# Reshaping a minibinder against phosphoribosyl-AMP cyclohydrolase

The target was phosphoribosyl-AMP cyclohydrolase, a histidine biosynthesis enzyme, from *Lacticaseibacillus paracasei*. The site comprised a helix, a nearby strand and the start of the chain.

Target sequence: MITLDWEKANGLITTVVQDATTKQVLMVAYMNQESLAKTMATGETWFWSRSRKTLWHKGATSGNIQMVKTIAVDCDADTLLVTVDPAGPACHTGHISCFYRHYPEGKDLT

The starting binder, 79 residues long: SPEDKAYMEKVYEFLEKNPDNAYEIVKKMIRTLQKKEKEAEEKGDEKEAKKYSQRLINTIFAAFQFFAAQGEYRFNFLQ

Modelled complex:
Amino acid sequence: MITLDWEKANGLITTVVQDATTKQVLMVAYMNQESLAKTMATGETWFWSRSRKTLWHKGATSGNIQMVKTIAVDCDADTLLVTVDPAGPACHTGHISCFYRHYPEGKDLT
Amino acid sequence: SPEDKAYMEKVYEFLEKNPDNAYEIVKKMIRTLQKKEKEAEEKGDEKEAKKYSQRLINTIFAAFQFFAAQGEYRFNFLQ
Repeated sequence: MITLDWEKANGLITTVVQDATTKQVLMVAYMNQESLAKTMATGETWFWSRSRKTLWHKGATSGNIQMVKTIAVDCDADTLLVTVDPAGPACHTGHISCFYRHYPEGKDLT
Repeated sequence: SPEDKAYMEKVYEFLEKNPDNAYEIVKKMIRTLQKKEKEAEEKGDEKEAKKYSQRLINTIFAAFQFFAAQGEYRFNFLQ
């Protein structure tokens, strides 16, 4: 049984969200114990918003719900890889992935 | 914490003793704890509300450990 390293993560586990079918990395966010518990209980991603200091149900307003398929833990137990079946774009800009710009030029990847 | 770990172990053991009904038991436990948390919030008892909130989290983790051991990776047992 794997225990997450909440102490190293300072109570916030980095969470990488990946499309379960295409394997595209969609976004990165953070989970505390409560948002992870809600994610596991509902099968939909819940995050902790550091700026708003509140739980965040991804897609609750937009309809772009991310249905959880698997949860994996990295070797340090301080980062999660969550694979999802997304109902729509992960990015508020309308892009499928939040990672749509080249660095450093800023041009769109697609 | 040791207390959180002990609680989770009790939940896990209870599910092991009742495997055919485990899914429904977990759903009922979650709903009961949610109700108790809400009742404590309505009374303004923040300490009691936090107690039930943490218990709810612990119940979900213990339930997930049980179902994973059964080979089930379903993530929608709240509905």

All structures and outcomes here were computed, and none was measured in a lab. At first, the binder could not be reliably placed on the target.

## Mutant 1

Changing the binder's isoleucine 57 to valine and tyrosine 73 to tryptophan left computed binding about level. With a smaller side chain in helix 3 and a larger ring in a loop, placement remained uncertain. The starting design stayed.

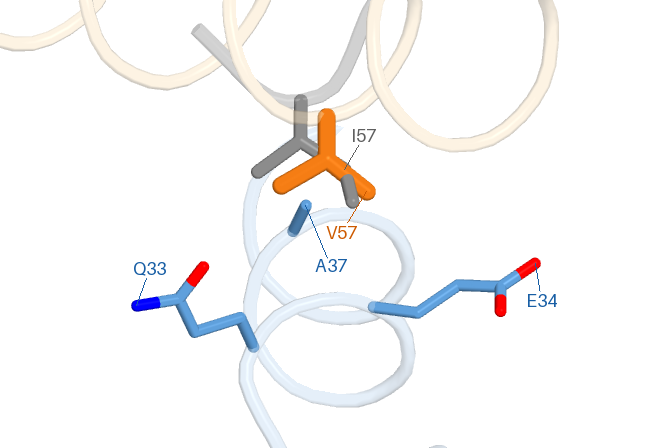
Isoleucine 57 (gray) to valine (orange), with target residues Gln33, Glu34 and Ala37 in blue. Each close-up shows one of several predicted models, with close polar atoms joined by dashes; the text counts only contacts that most of the models share.

## Mutant 2

Serine 53 to lysine, in helix 3, brought a predicted gain. The binder now had a defined position, with Lys53 resting against the target's Glu34 and forming a salt bridge. Lysine offers reach and positive charge that serine lacks, which plausibly helped. This became the best design so far.

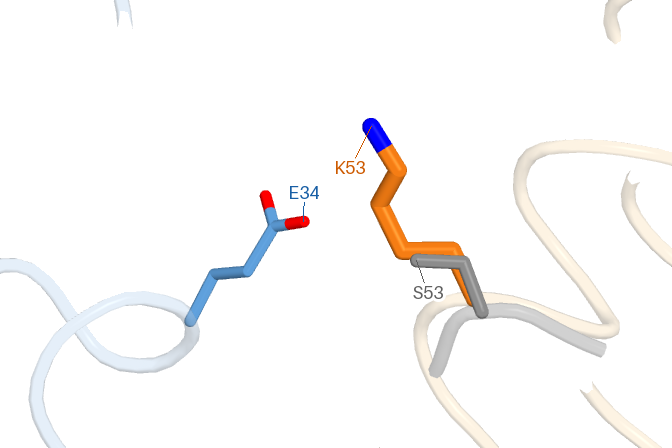
Serine 53 to lysine, beside the target's Glu34.

## Mutant 3

With isoleucine 57 to asparagine and asparagine 76 to leucine, predicted affinity fell. Ile57 had lain against the target's Gln33, Glu34 and Ala37, and loop residue Asn76 against its Thr42. The mutant had no reliable placement and was dropped. Polar asparagine may suit the surface around Ala37 poorly, though either replacement could be responsible.

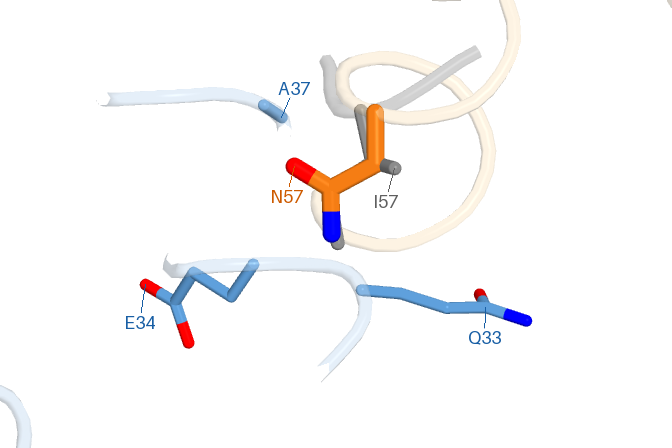
Isoleucine 57 to asparagine, near the target's Gln33, Glu34 and Ala37.

## Mutant 4

Glutamine 54 to isoleucine plus phenylalanine 61 to glutamate, both in helix 3, was predicted to destabilize the complex. Gln54 had hydrogen-bonded to the target's Gln33, while Phe61 had covered its Leu36 and Met40. Placement became uncertain, perhaps because isoleucine cannot make that bond, or because glutamate brought charge to a hydrophobic patch. Neither was kept.

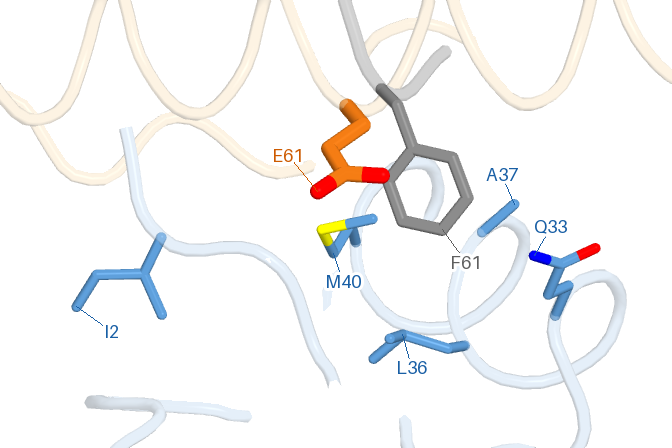
Phenylalanine 61 to glutamate, with target residues Ile2, Gln33, Leu36, Ala37 and Met40.

## Mutant 5

Phenylalanine 77 to glutamine made little difference to predicted affinity and was not retained. This loop position lost its packing and backbone hydrogen bond with the target's Ala41, and binder residues Gln54, Phe75 and Leu78 also lost contacts. New interactions may have compensated: the binder's Phe64 met Ala41, while its Gln79 bonded to that residue's backbone and touched neighboring Thr42.

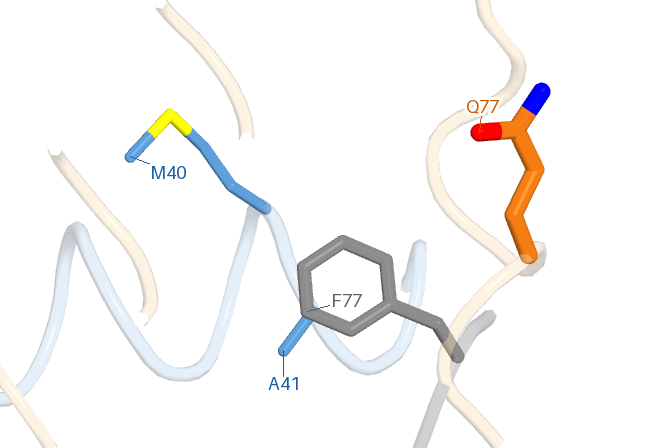
Phenylalanine 77 to glutamine, beside the target's Met40 and Ala41.

## Mutant 6

Phenylalanine 61 to leucine with phenylalanine 77 to methionine came out roughly even in the prediction. The rings had touched the target's Leu36, Met40 and Ala41. Both replacements preserved hydrophobic character, but the mutant could not be placed with confidence, so contacts cannot explain the tie. Both phenylalanines stayed.

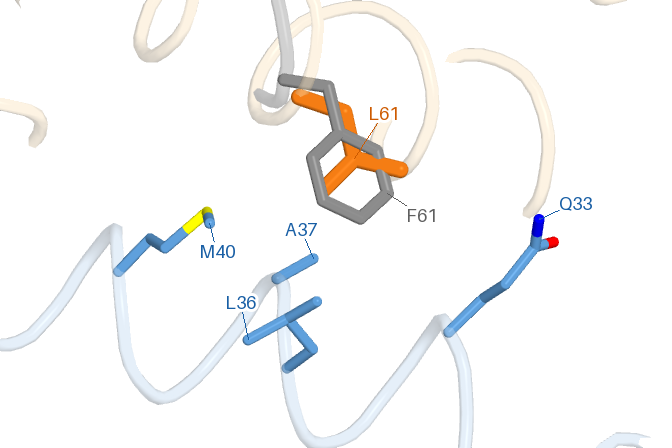
Phenylalanine 61 to leucine, with target residues Gln33, Leu36, Ala37 and Met40.

## Mutant 7

Computed binding went down with lysine 53 to serine and glutamine 65 to glutamate. The first removed the salt bridge partner of the target's Glu34, and the second put negative charge where helix 3 had met the target's Met1. No clear arrangement remained, and the pair was discarded with its effects unseparated.

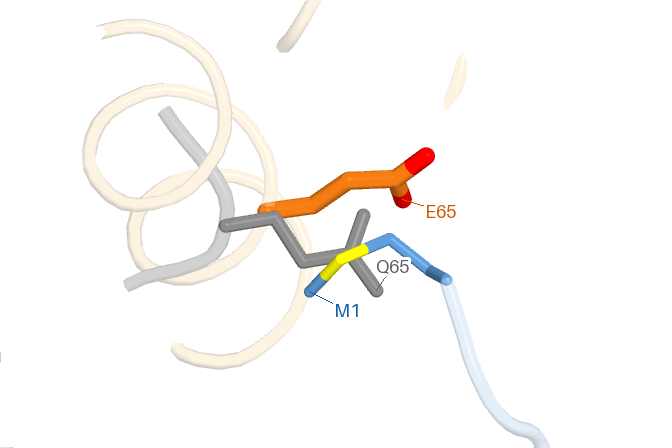
Glutamine 65 to glutamate, near the target's Met1.

## Mutant 8

Isoleucine 60 to arginine produced a predicted loss. From helix 3, Ile60 had nestled against the target's Ala37 and Ala41, whereas the mutant's position was unresolved. Those small nonpolar residues probably offered little to a long, charged side chain. Isoleucine stayed.

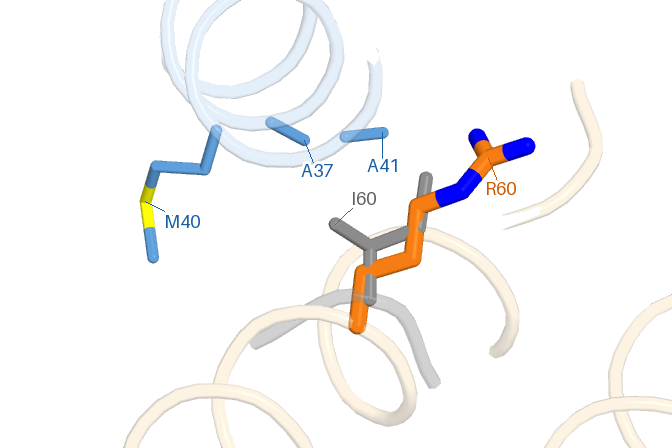
Isoleucine 60 to arginine, with target residues Ala37, Met40 and Ala41.

## Mutant 9

Aspartate 4 to serine together with lysine 53 to serine left predicted affinity about unchanged, and neither was adopted. Asp4, in helix 1, had made no consistent target contact. Placement again became uncertain without Lys53, yet the tie cautioned against blaming mutant 7's loss on the missing salt bridge alone.

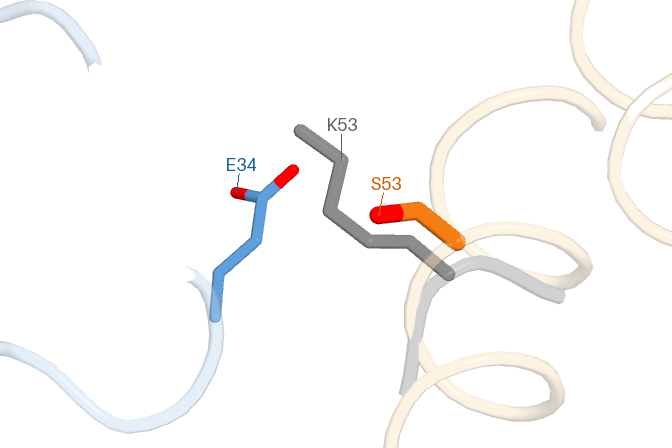
Lysine 53 to serine, beside the target's Glu34.

## Mutant 10

Isoleucine 57 to arginine came out behind in the prediction and was rejected. Packing against the target's Gln33, Glu34 and Ala37 gave way to an uncertain arrangement. Despite the nearby negative charge, this position seemed to prefer a nonpolar side chain, consistent with mutant 3.

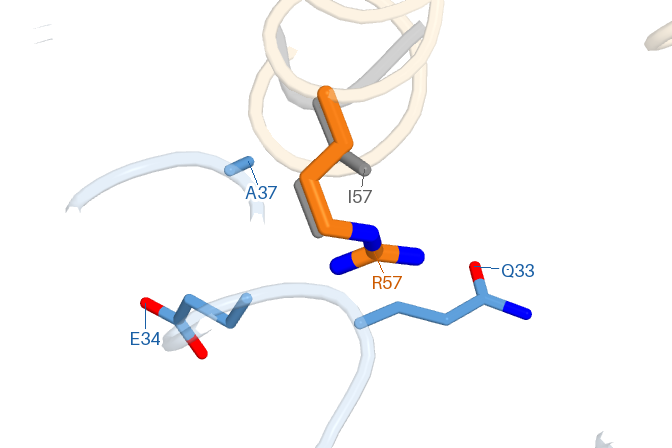
Isoleucine 57 to arginine, near the target's Gln33, Glu34 and Ala37.

## Mutant 11

A slight predicted gain followed from changing phenylalanine 64 to tyrosine in helix 3. Both rings leaned on the target's Met40, while the binder's Phe75 lost its contact with that residue. The contacts gave no clear reason why an added hydroxyl should help. Tyr64 joined the best design so far.

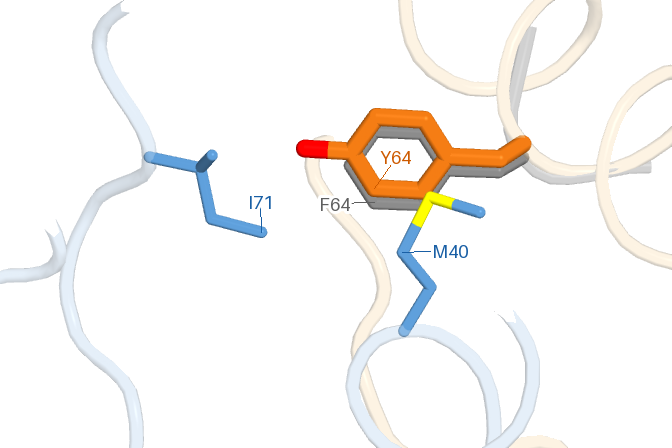
Phenylalanine 64 to tyrosine, with the target's Met40 and Ile71.

## Mutant 12

Arginine 74 to lysine and phenylalanine 75 to glycine were together predicted to stabilize the complex, and both were kept. Arg74 had only grazed the target's Met40, and Lys74 had no lasting partner. Gly75 retained a backbone hydrogen bond to the target's Gly43, but gave up the bond to Thr42 and the ring's packing against Gly43, Val68 and Ile71.

Meanwhile, the binder's Tyr73 bonded to the Met40 backbone, and its Phe61 reached the target's Trp6. Glycine's flexibility may have let the loop resettle, although neither replacement was tested alone.

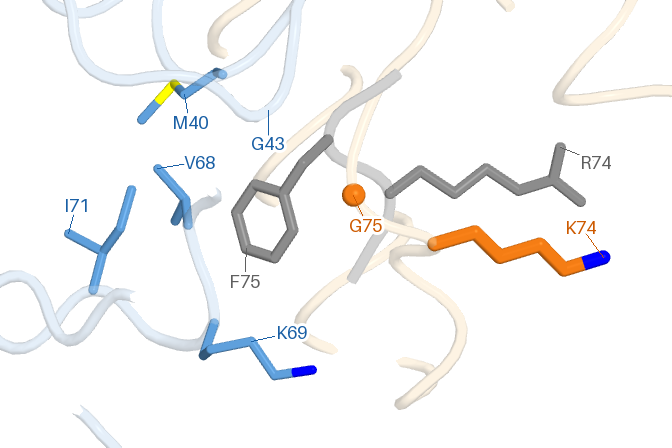
Phenylalanine 75 to glycine and arginine 74 to lysine, with target residues Met40, Gly43, Val68, Lys69 and Ile71.

## Mutant 13

After phenylalanine 61 to glutamine and tyrosine 73 to asparagine, predicted affinity fell. Phe61 had spanned the target's Trp6, Gln33, Leu36, Ala37 and Met40, and Tyr73 had bonded to the Met40 backbone. Smaller polar amides probably could not match the rings' coverage and reach. The mutant lacked a dependable placement and was set aside.

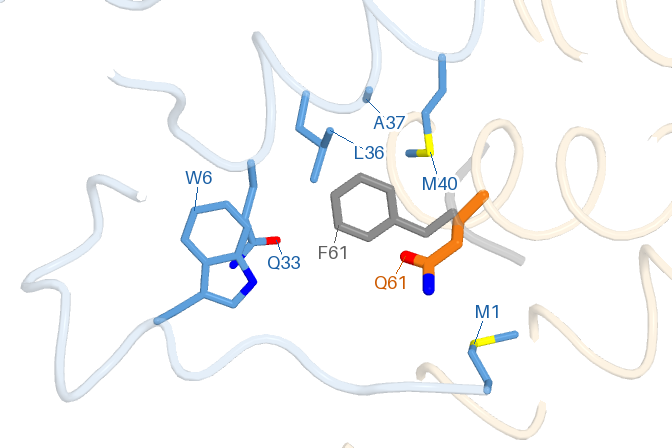
Phenylalanine 61 to glutamine, with target residues Met1, Trp6, Gln33, Leu36, Ala37 and Met40.

## Mutant 14

Isoleucine 57 to phenylalanine with tyrosine 73 to tryptophan came out ahead in the prediction, and both were carried forward. Phe57 kept isoleucine's partners. Trp73 preserved the backbone hydrogen bond and added packing against the target's Met40, Gly43 and Val68. Elsewhere, the binder's Glu9 met the target's Met1, while Lys53 and Phe61 lost packing with target residues Glu34 and Trp6, respectively.

Broader aromatic surfaces may explain the gain. Trp73 had brought no evident benefit in mutant 1, so any contribution probably depended on context.

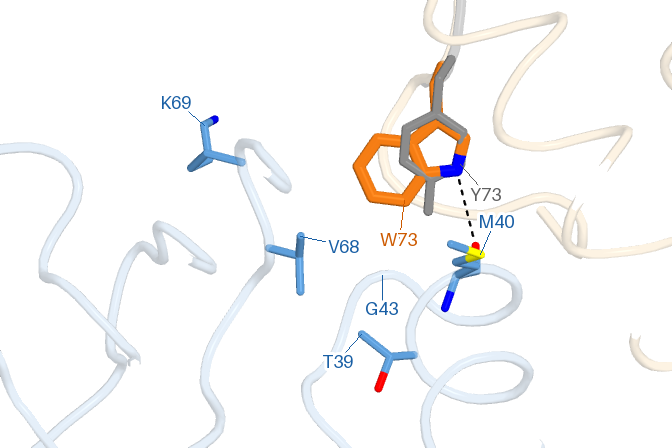
Tyrosine 73 to tryptophan, with target residues Thr39, Met40, Gly43, Val68 and Lys69.

## Mutant 15

With aspartate 4 to serine and phenylalanine 66 to tyrosine, computed binding went up, and both were retained. Neither position, in helices 1 and 3 respectively, consistently touched the target before or after. The binder's Met8 gained contact with the target's Thr3, suggesting an indirect adjustment, but the cause remained unclear.

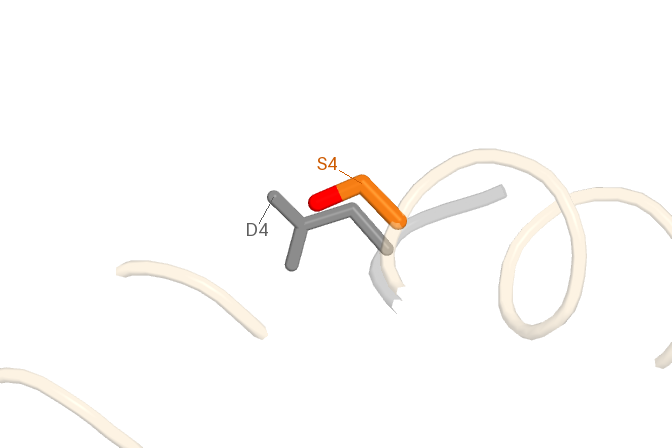
Aspartate 4 to serine, with no target residue near enough to show.

## What this target wants

Mutant 15 was the best design overall. It finished far ahead of the start in the prediction, with moderate confidence in its interface.

Final sequence: SPESKAYMEKVYEFLEKNPDNAYEIVKKMIRTLQKKEKEAEEKGDEKEAKKYKQRLFNTIFAAYQYFAAQGEWKGNFLQ

It carried Ser4, Lys53, Phe57, Tyr64, Tyr66, Trp73, Lys74 and Gly75 as replacements.

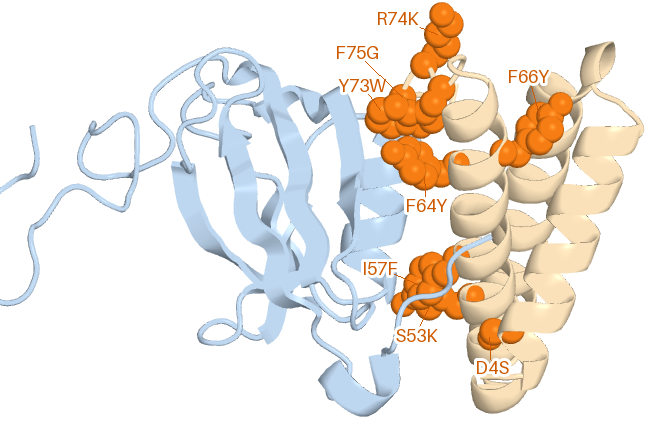
The final complex, with the target pale blue, the binder pale orange and the replaced side chains as orange spheres.

The predictions favored a hydrophobic face on binder helix 3, formed by Phe57, Ile60, Phe61 and Tyr64, over the target's Leu36, Ala37, Met40 and Ala41. Polar residues bordered it: Lys53 paired with the target's Glu34, while Gln54 and Gln65 hydrogen-bonded to the target's Gln33 and Ile2 backbone, respectively. Helix 1 covered the target's Met1 and Thr3.

In the binder's loop, the favored combination was a large aromatic at 73 and glycine at 75, with Gly75 and Phe77 making backbone hydrogen bonds to the target's Gly43 and Ala41. The clearest thing to avoid was arginine at binder position 57 or 60. Polar or charged residues at 61 also looked unfavorable, though they were tried only alongside other replacements.